Designing a nanobody against a phage head-tail adaptor

The target is a putative phage head-tail adaptor of the SPP1 family: MKKIGGNIDAVLQTRDGFTRNEIGEKIINWKDTAYLKGYIDYSTGESQYTNYDRKLQESTHVFTCDYCKDADIEAENARLIVKGKRYDVILIDNPMELNYQLEIFLKYSGVQRNGK

The starting nanobody, numbered sequentially rather than by an antibody scheme: EVQLVESGGGLVQPGGSLRLSCAASGFTFSSYFMGWFRQAPGQEREFVALITRGGTNKDYEDSAKGRFTISRDNAKNTVYLQMNSLKPEDTGVYFCAASSAPGGLGGPESYWGQGTQVTVSS

Here is the predicted structure of the unmutated complex.
């Protein structure tokens, strides 16, 4: 299988505790868990994974990259940062468990603000 | 049965333009990465461009950047290659390719068309 490569850089982040801001609000701390390169695309609305149909219907985008062990996680409370945009991770899939590629299903959640 | 049928090739002068089309059938087109490859006489088939399933992400080999544009119309099951500022080294047979796995494009799991000839000559 040919390496995917890609022209889009992404940072996979997972939750790492919280801090409180100057008005007492909890601000989630995010840890960089993997640095990825791949392709990002709108979700097509079609599902090839029947056991994931409900979760996949919530996705807006999919990020496809070469297999990375640090990114092959059960992605509860994970997000992906791409070109200054934030995406909640719905599912990280390793198709057929072959370790060739990851498909990361995403829900767009906003623009990454500087320090906020 | 999967079919990919290229069209739009021909003879053009250097600096000219061509628009290739690839009509697809026999699979769920919107679930596939699509690409264009070319092969000059006596050369290996080389990557030219790819486009993701939804068409929002595209990639090109270096010599095509700025001159070629890949696009797709998922309602018409068709992928296109707009080739501008054509050069003699662009001469070759252009093949449409499809793969459901992004890493598979151009490899053994790809579906291929029969190709369309592009000749850039004075």

All structures and binding effects here are computed rather than measured, and may be mistaken.

Problem 1. Binder Leu105, in CDR3, only grazes target Lys2. If Leu105Pro were adopted, would it be worth keeping for binding?

Solution. Yes, predicted binding improves, and the variant becomes the parent sequence, the design on which further substitutions are made. Pro105 merely brushes target Met1, but binder Phe33, Ala101 and Pro108 gain packing against target Thr64, Tyr100 and Leu98, respectively. Proline restricts the backbone, so it may help by shaping the loop.

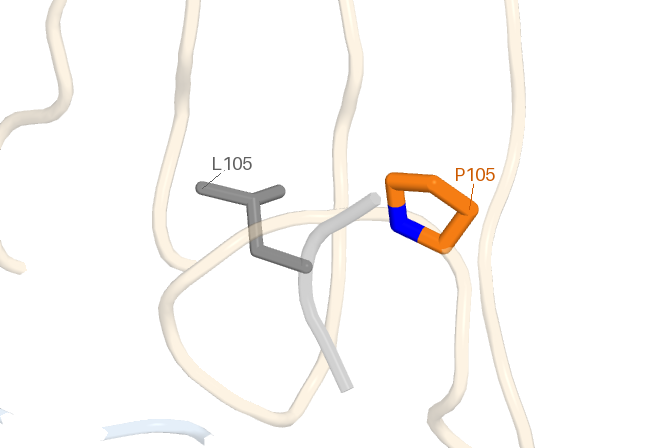
Leu105Pro with the old binder laid onto the new pose, old side chain gray and new orange; target residues, blue in other close-ups, are too distant to be drawn. These views use one predicted model apiece and draw its polar contacts as dashes; a bond that most other predictions lack is treated as absent in the text.

Problem 2. Binder Leu50, in CDR2, rests against target Tyr39. Could you say whether Leu50Lys is a favourable change?

Solution. No, it is predicted to be strongly unfavourable and is dropped. No reliable binding arrangement emerges. Leucine offers the tyrosine ring a nonpolar surface, whereas lysine probably brings a charge into a place with little water to stabilise it.

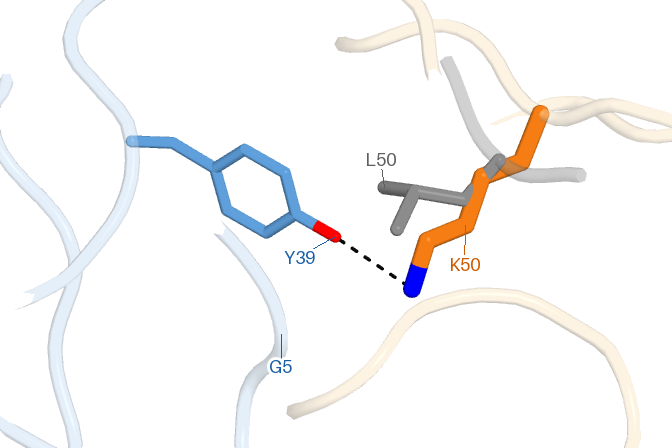
Leu50Lys with target Gly5 and Tyr39.

Problem 3. Besides Leu50's contact with target Tyr39, binder Lys58 makes a backbone hydrogen bond to target Asn7. Is Leu50Gln + Lys58Asn expected to increase affinity?

Solution. No; a large decrease is expected, and the parent sequence stays. The binder cannot be placed with confidence. A second polar replacement faring poorly fits a need for nonpolar packing at position 50, although Lys58Asn may share the blame.

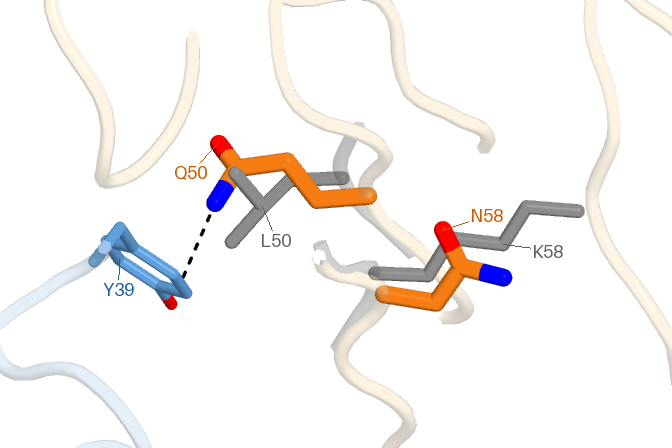
Leu50Gln + Lys58Asn with target Tyr39.

Problem 4. Binder Phe33, in CDR1, lies against target Tyr39 and Thr64, while Gly107 in CDR3 skims target Tyr100. Would Phe33Leu + Gly107Tyr be worth keeping?

Solution. No, modelled binding declines sharply, leaving no dependable picture of the complex, and the pair is discarded. Leucine may cover the target less well than a flat ring, or tyrosine may crowd a loop position that had no side chain. This round cannot separate the two.

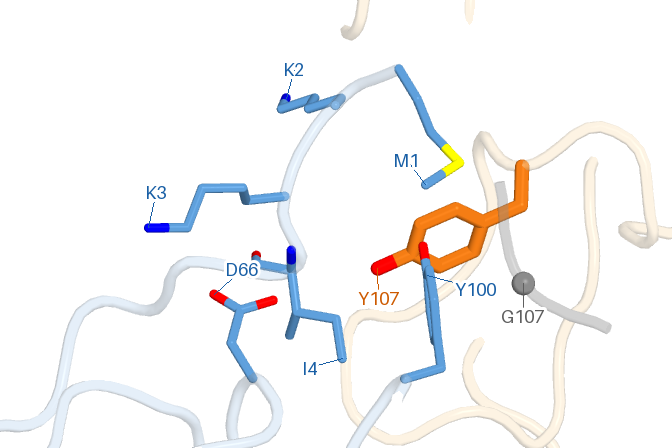
Gly107Tyr, overlaid on the parent pose, with target Met1 through Ile4, Asp66 and Tyr100.

Problem 5. Binder Ser31, in CDR1, lightly touches target Gln48. Arg53, in CDR2, forms a backbone hydrogen bond to target Asp41 and a salt bridge with target Glu103. Would you call Ser31Tyr + Arg53Tyr favourable?

Solution. No, the prediction is very unfavourable, and neither substitution is kept. The binding geometry becomes uncertain. Tyrosine cannot replace arginine's charge pairing with glutamate, which is a plausible cause, though added bulk at position 31 could also matter.

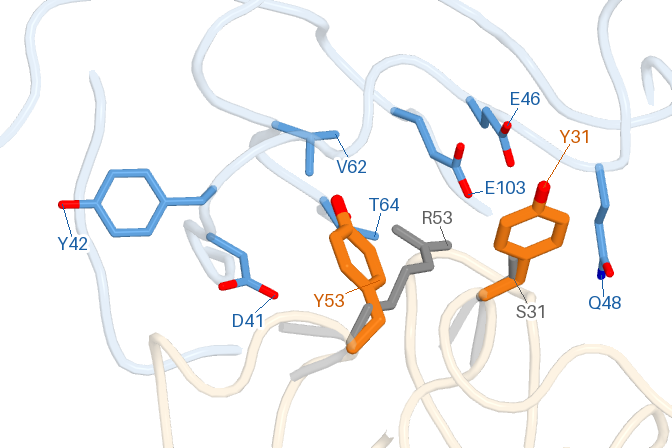
Ser31Tyr + Arg53Tyr, overlaid on the parent pose, with target residues including Asp41, Gln48 and Glu103.

Problem 6. Binder Phe33 and CDR3 residue Pro102 both contact target Tyr39 and Thr64, and the proline also meets target Ile4. Should Phe33Asn + Pro102Lys raise affinity?

Solution. No; little change is expected, so the parent sequence is retained. The binder sits differently, however. Its Asn33 hydrogen-bonds to target Asp93 and leans on target Pro95, while its Lys102 finds no lasting partner. The new arrangement may compensate for the lost packing, so the tie does not show that polar residues suit the original site.

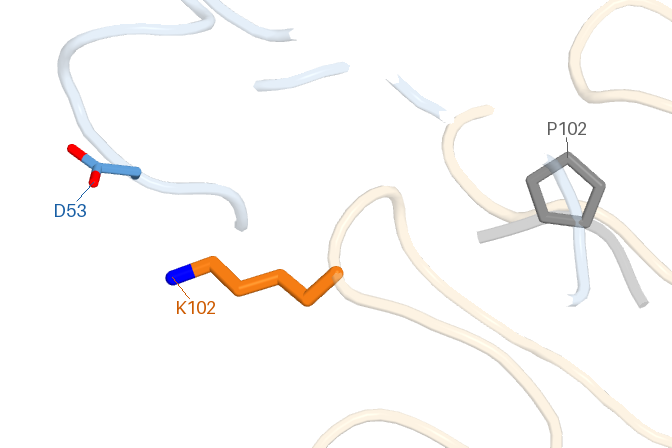
Pro102Lys, with the old binder laid onto the new pose, and target Asp53.

Problem 7. Binder Thr52, in CDR2, nestles against target Tyr39 and Asp41, hydrogen-bonding to the latter. Ala101, in CDR3, contacts target Ile4 and Tyr100. If Thr52Arg + Ala101Lys were adopted, would it be worth keeping?

Solution. No, computed binding falls steeply, and the pair is set aside. No convincing complex results. Two small residues in close contact with the target become long cations, which probably struggle to fit or to stay solvated.

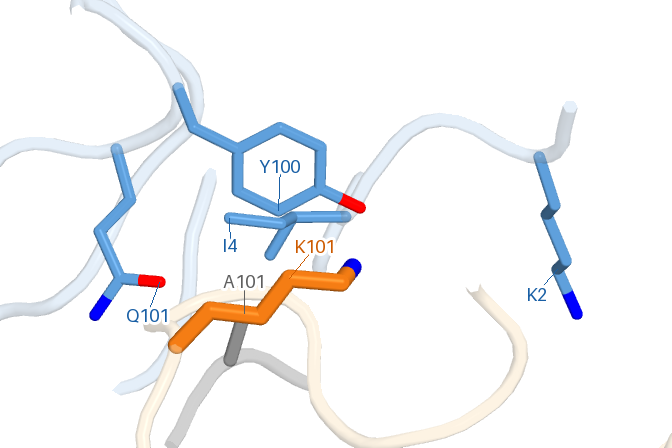
Ala101Lys, overlaid on the parent pose, with target Lys2, Ile4, Tyr100 and Gln101.

Problem 8. Binder Tyr32, in CDR1, hydrogen-bonds to target Gln48. Asp59, in CDR2, sits against target Asn7 and Tyr39 and hydrogen-bonds to that tyrosine. Could you say whether Tyr32Lys + Asp59Ile favours binding?

Solution. No, it is predicted to be highly unfavourable, and the parent sequence stands. The binder's position is unresolved. Isoleucine's side chain cannot accept a hydrogen bond as aspartate's does, and lysine may not reproduce the bond from position 32; either loss could contribute.

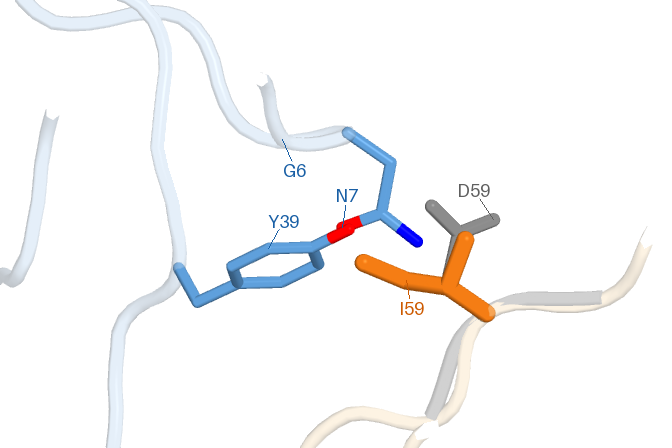
Asp59Ile, overlaid on the parent pose, with target Gly6, Asn7 and Tyr39.

Problem 9. Binder Gly54, in CDR2, makes a backbone hydrogen bond to target Asp41, and binder Ala101 meets target Ile4 and Tyr100. Is Gly54Ala + Ala101Phe expected to increase affinity?

Solution. Yes, an increase is expected, and both substitutions enter the parent sequence. Ala54 keeps the backbone bond and adds packing against target Tyr42. Phe101 makes a backbone hydrogen bond to target Tyr49 and spreads across target Tyr49, Pro95, Met96, Leu98, Tyr100 and Gln101. Binder Thr56 also gains a bond to the backbone of target Tyr42.

In exchange, binder Pro102 leaves target Tyr39 and Thr64, and binder Pro108 leaves target Leu98. Covering a largely nonpolar patch with a ring, together with alanine's added contact, plausibly outweighs those losses, but this round alone cannot divide the credit.

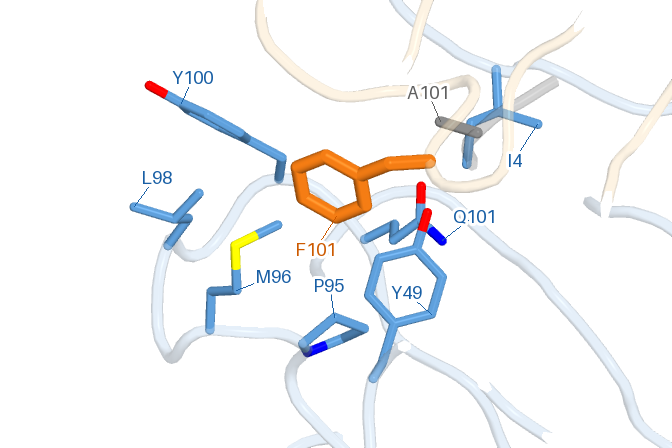
Ala101Phe with target Ile4, Tyr49, Pro95, Met96, Leu98, Tyr100 and Gln101.

Problem 10. Binder Asp59 hydrogen-bonds to target Tyr39, while binder Phe101 covers the patch around target Tyr49, Pro95 and Met96. Would Asp59Tyr + Phe101Glu be worth adopting?

Solution. No, predicted binding declines greatly, and the variant is dropped without yielding a trustworthy structure. Glutamate would put a charge against a greasy surface, and tyrosine may be too large to mimic aspartate's bonding geometry.

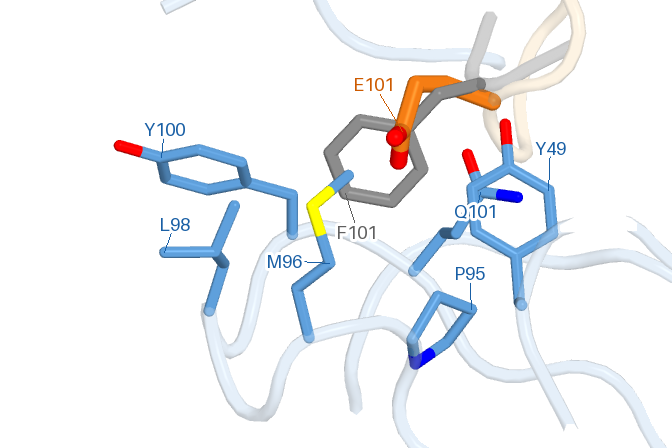
Phe101Glu, overlaid on the parent pose, with target residues including Tyr49, Pro95 and Met96.

Problem 11. Binder Asp59 contacts target Asn7 and Tyr39, and Gly103 in CDR3 makes a backbone hydrogen bond to target Gln101. Is Asp59Ser + Gly103Val a favourable change?

Solution. No, it is computed to be far worse and is not carried forward. Its contacts cannot be assigned reliably. Serine is polar but may lack aspartate's reach and charge, while branched valine may forbid a loop shape that glycine allows.

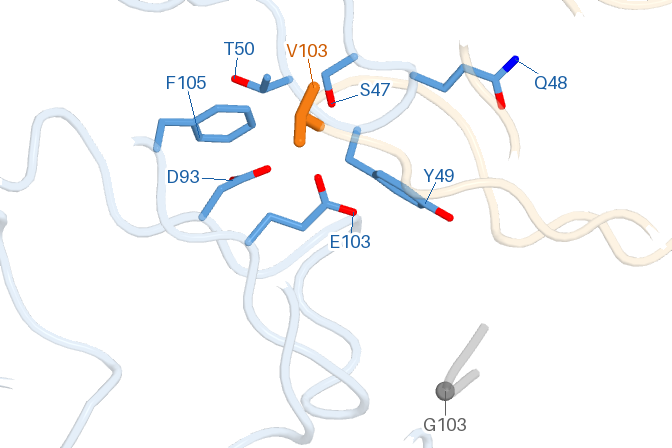
Gly103Val, overlaid on the parent pose, with target residues including Gln48, Tyr49, Asp93 and Glu103.

Problem 12. Binder Ala54 touches target Tyr42 and bonds through its backbone to target Asp41. Is the reversion Ala54Gly expected to increase affinity?

Solution. No; a decrease is expected, so alanine stays. Glycine preserves the backbone bond, but the packing against target Tyr42 disappears, as does binder Thr56's bond to that residue's backbone. This single substitution shows that Ala54 contributes in its own right, probably through its methyl contact and by steadying the turn.

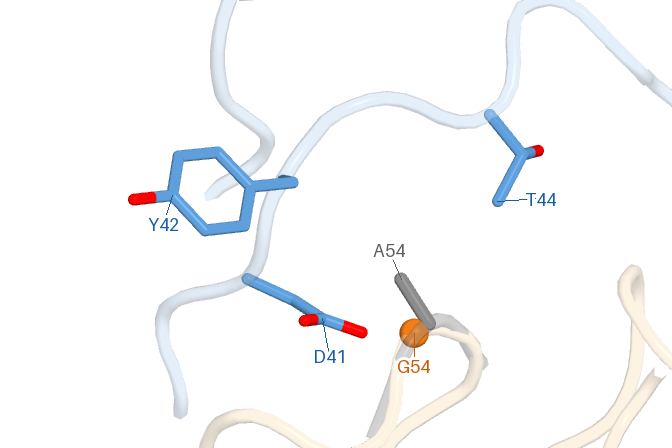
Ala54Gly with target Asp41, Tyr42 and Thr44.

Problem 13. Binder Thr56, in CDR2, hydrogen-bonds to target Asp41 through both backbone and side chain. It also rests on target Tyr42 and bonds to its backbone. Ser110, in CDR3, has no stable target contact. Would Thr56Ser + Ser110Asp be worth keeping?

Solution. Yes, modelled binding improves, and the pair joins the parent sequence. Ser56 retains those contacts except the bond to the backbone of target Tyr42. Asp110 likewise has no stable partner on the target, but binder Gly104 gains a backbone-to-backbone hydrogen bond with target Lys2. A small adjustment of the loops may be responsible, though the contacts do not reveal which substitution helps.

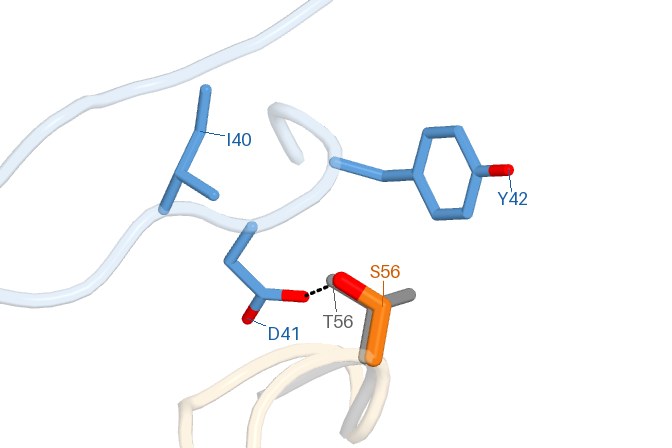
Thr56Ser with target Ile40, Asp41 and Tyr42.

Problem 14. Binder Asp59 now hydrogen-bonds to both target Asn7 and Tyr39, while Gly106 in CDR3 just reaches target Lys2. Could you say whether Asp59Ile + Gly106Arg is favourable?

Solution. No, the prediction is strongly unfavourable, with no settled placement on the target, and the parent sequence is unchanged. Isoleucine cannot make aspartate's side-chain bonds. Variants with isoleucine, tyrosine or serine here have all fared badly, which suggests that Asp59 matters, although each carries a second substitution.

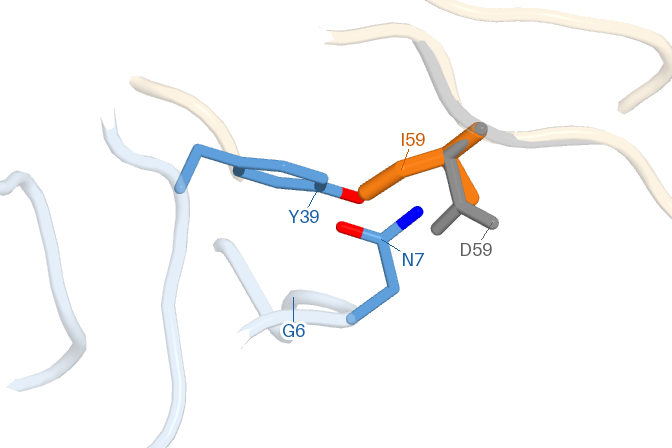
Asp59Ile, overlaid on the parent pose, with target Gly6, Asn7 and Tyr39.

Problem 15. Binder Ala54 engages target Asp41 and Tyr42, and the backbone of Gly104 in CDR3 pairs with that of target Lys2. Should Ala54Gly + Gly104Arg increase affinity?

Solution. No; a decrease is expected, and neither is kept. Both positions still make backbone bonds, but position 54 loses target Tyr42. Binder Gly55 and Ser56 gain bonds to target Asp41 and Ile40, respectively, and binder Pro102 replaces Phe33 against target Thr64. Meanwhile, binder Arg53 loses its salt bridge to target Glu103, and binder Asp59 its bond to target Tyr39. Ala54Gly is already unfavourable alone, so arginine's share is unclear.

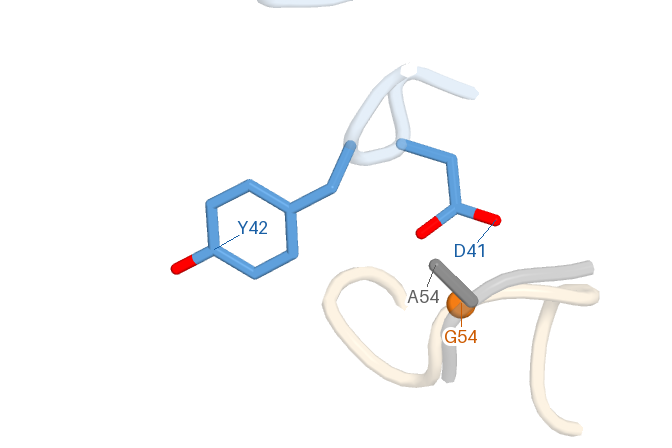
Ala54Gly with target Asp41 and Tyr42.

Problem 16. Binder Thr52 fits against target Tyr39 and hydrogen-bonds to target Asp41. If Thr52Arg were adopted alone, would it be worth keeping?

Solution. No, predicted binding drops sharply, and threonine stays. No credible binding mode is found, so this substitution could by itself explain round 7. Although arginine might seem a natural partner for aspartate, the space probably suits only a short side chain.

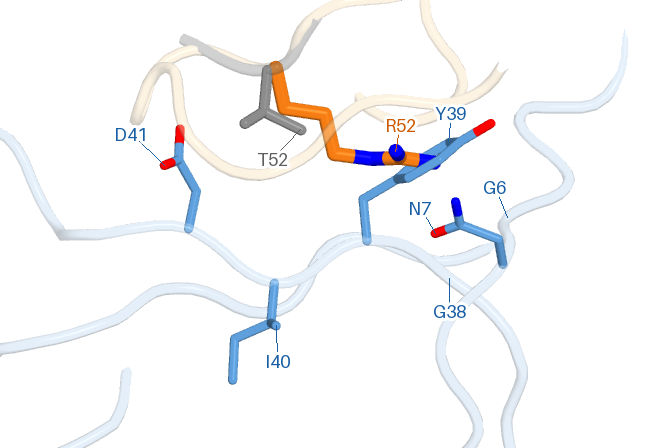
Thr52Arg, overlaid on the parent pose, with target residues including Asn7, Tyr39 and Asp41.

Problem 17. Binder Gly55 in CDR2 and Gly106 in CDR3 make only glancing contact with target Asp41 and Lys2, respectively. Would you judge Gly55Ile + Gly106Leu favourable?

Solution. No, it is computed to be much worse and is discarded. Both contacts remain marginal, and binder Ser56 even gains a bond to the backbone of target Ile40, so the contacts do not explain the result. One or both loops may need glycine's backbone freedom.

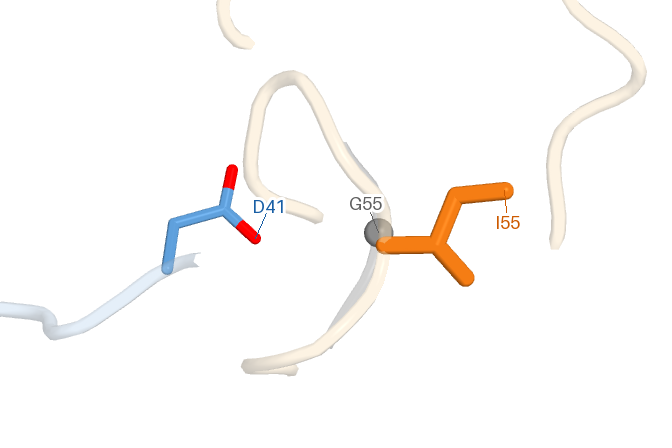
Gly55Ile with target Asp41.

Problem 18. Binder Asn57, in CDR2, hydrogen-bonds to target Asn7 and the backbone of target Ile40, and lies against target Ile8 and Tyr39. Is Asn57Gln expected to increase affinity?

Solution. No; a large decrease is expected, and asparagine stays. Gln57 keeps the same partners, so lost contacts cannot account for it. Perhaps the extra methylene group lets the amide reach them only with strain.

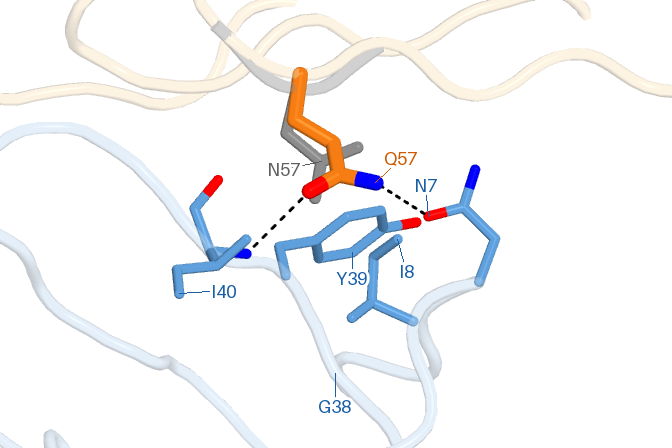
Asn57Gln with target Asn7, Ile8, Gly38, Tyr39 and Ile40.

The best design overall comes from round 13 and carries Gly54Ala + Thr56Ser + Ala101Phe + Leu105Pro + Ser110Asp. It is predicted to bind far better than the starting nanobody, with moderate confidence in the modelled interface.

Its sequence is: EVQLVESGGGLVQPGGSLRLSCAASGFTFSSYFMGWFRQAPGQEREFVALITRAGSNKDYEDSAKGRFTISRDNAKNTVYLQMNSLKPEDTGVYFCAASSFPGGPGGPEDYWGQGTQVTVSS

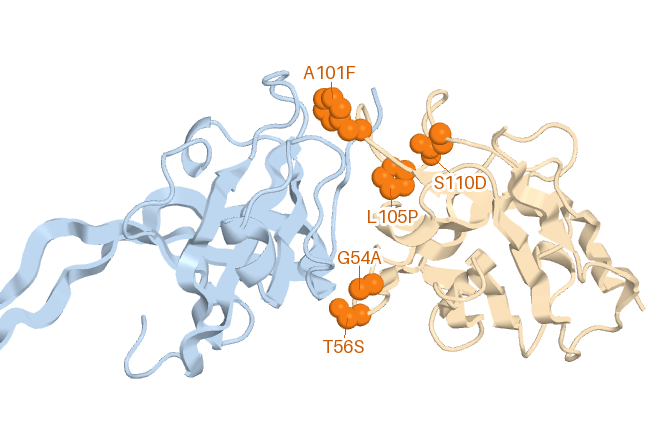
The final complex, with the target pale blue, the binder pale orange and the side chains that differ from the start as orange spheres.

The predictions favour a binder whose CDR2 fits closely along the target strand from Tyr39 to Tyr42. On the binder, that means nonpolar Leu50 and CDR1's Phe33 against target Tyr39, short hydroxyl side chains at 52 and 56 for target Asp41, and alanine rather than glycine at 54 beside target Tyr42. Binder Asn57 and, with less direct evidence, Asp59 supply compact polar groups around target Asn7 and Tyr39, while binder Arg53 offers a positive charge to target Glu103.

In CDR3, the favoured design has an aromatic ring at 101 over target Tyr49, Pro95 and Met96, proline at 105, and a backbone bond from Gly104 to target Lys2. The predictions argue against lysine at binder position 50, longer side chains at 52 and 57, and, from paired substitutions only, charge at 101 or bulky replacements for the loop glycines.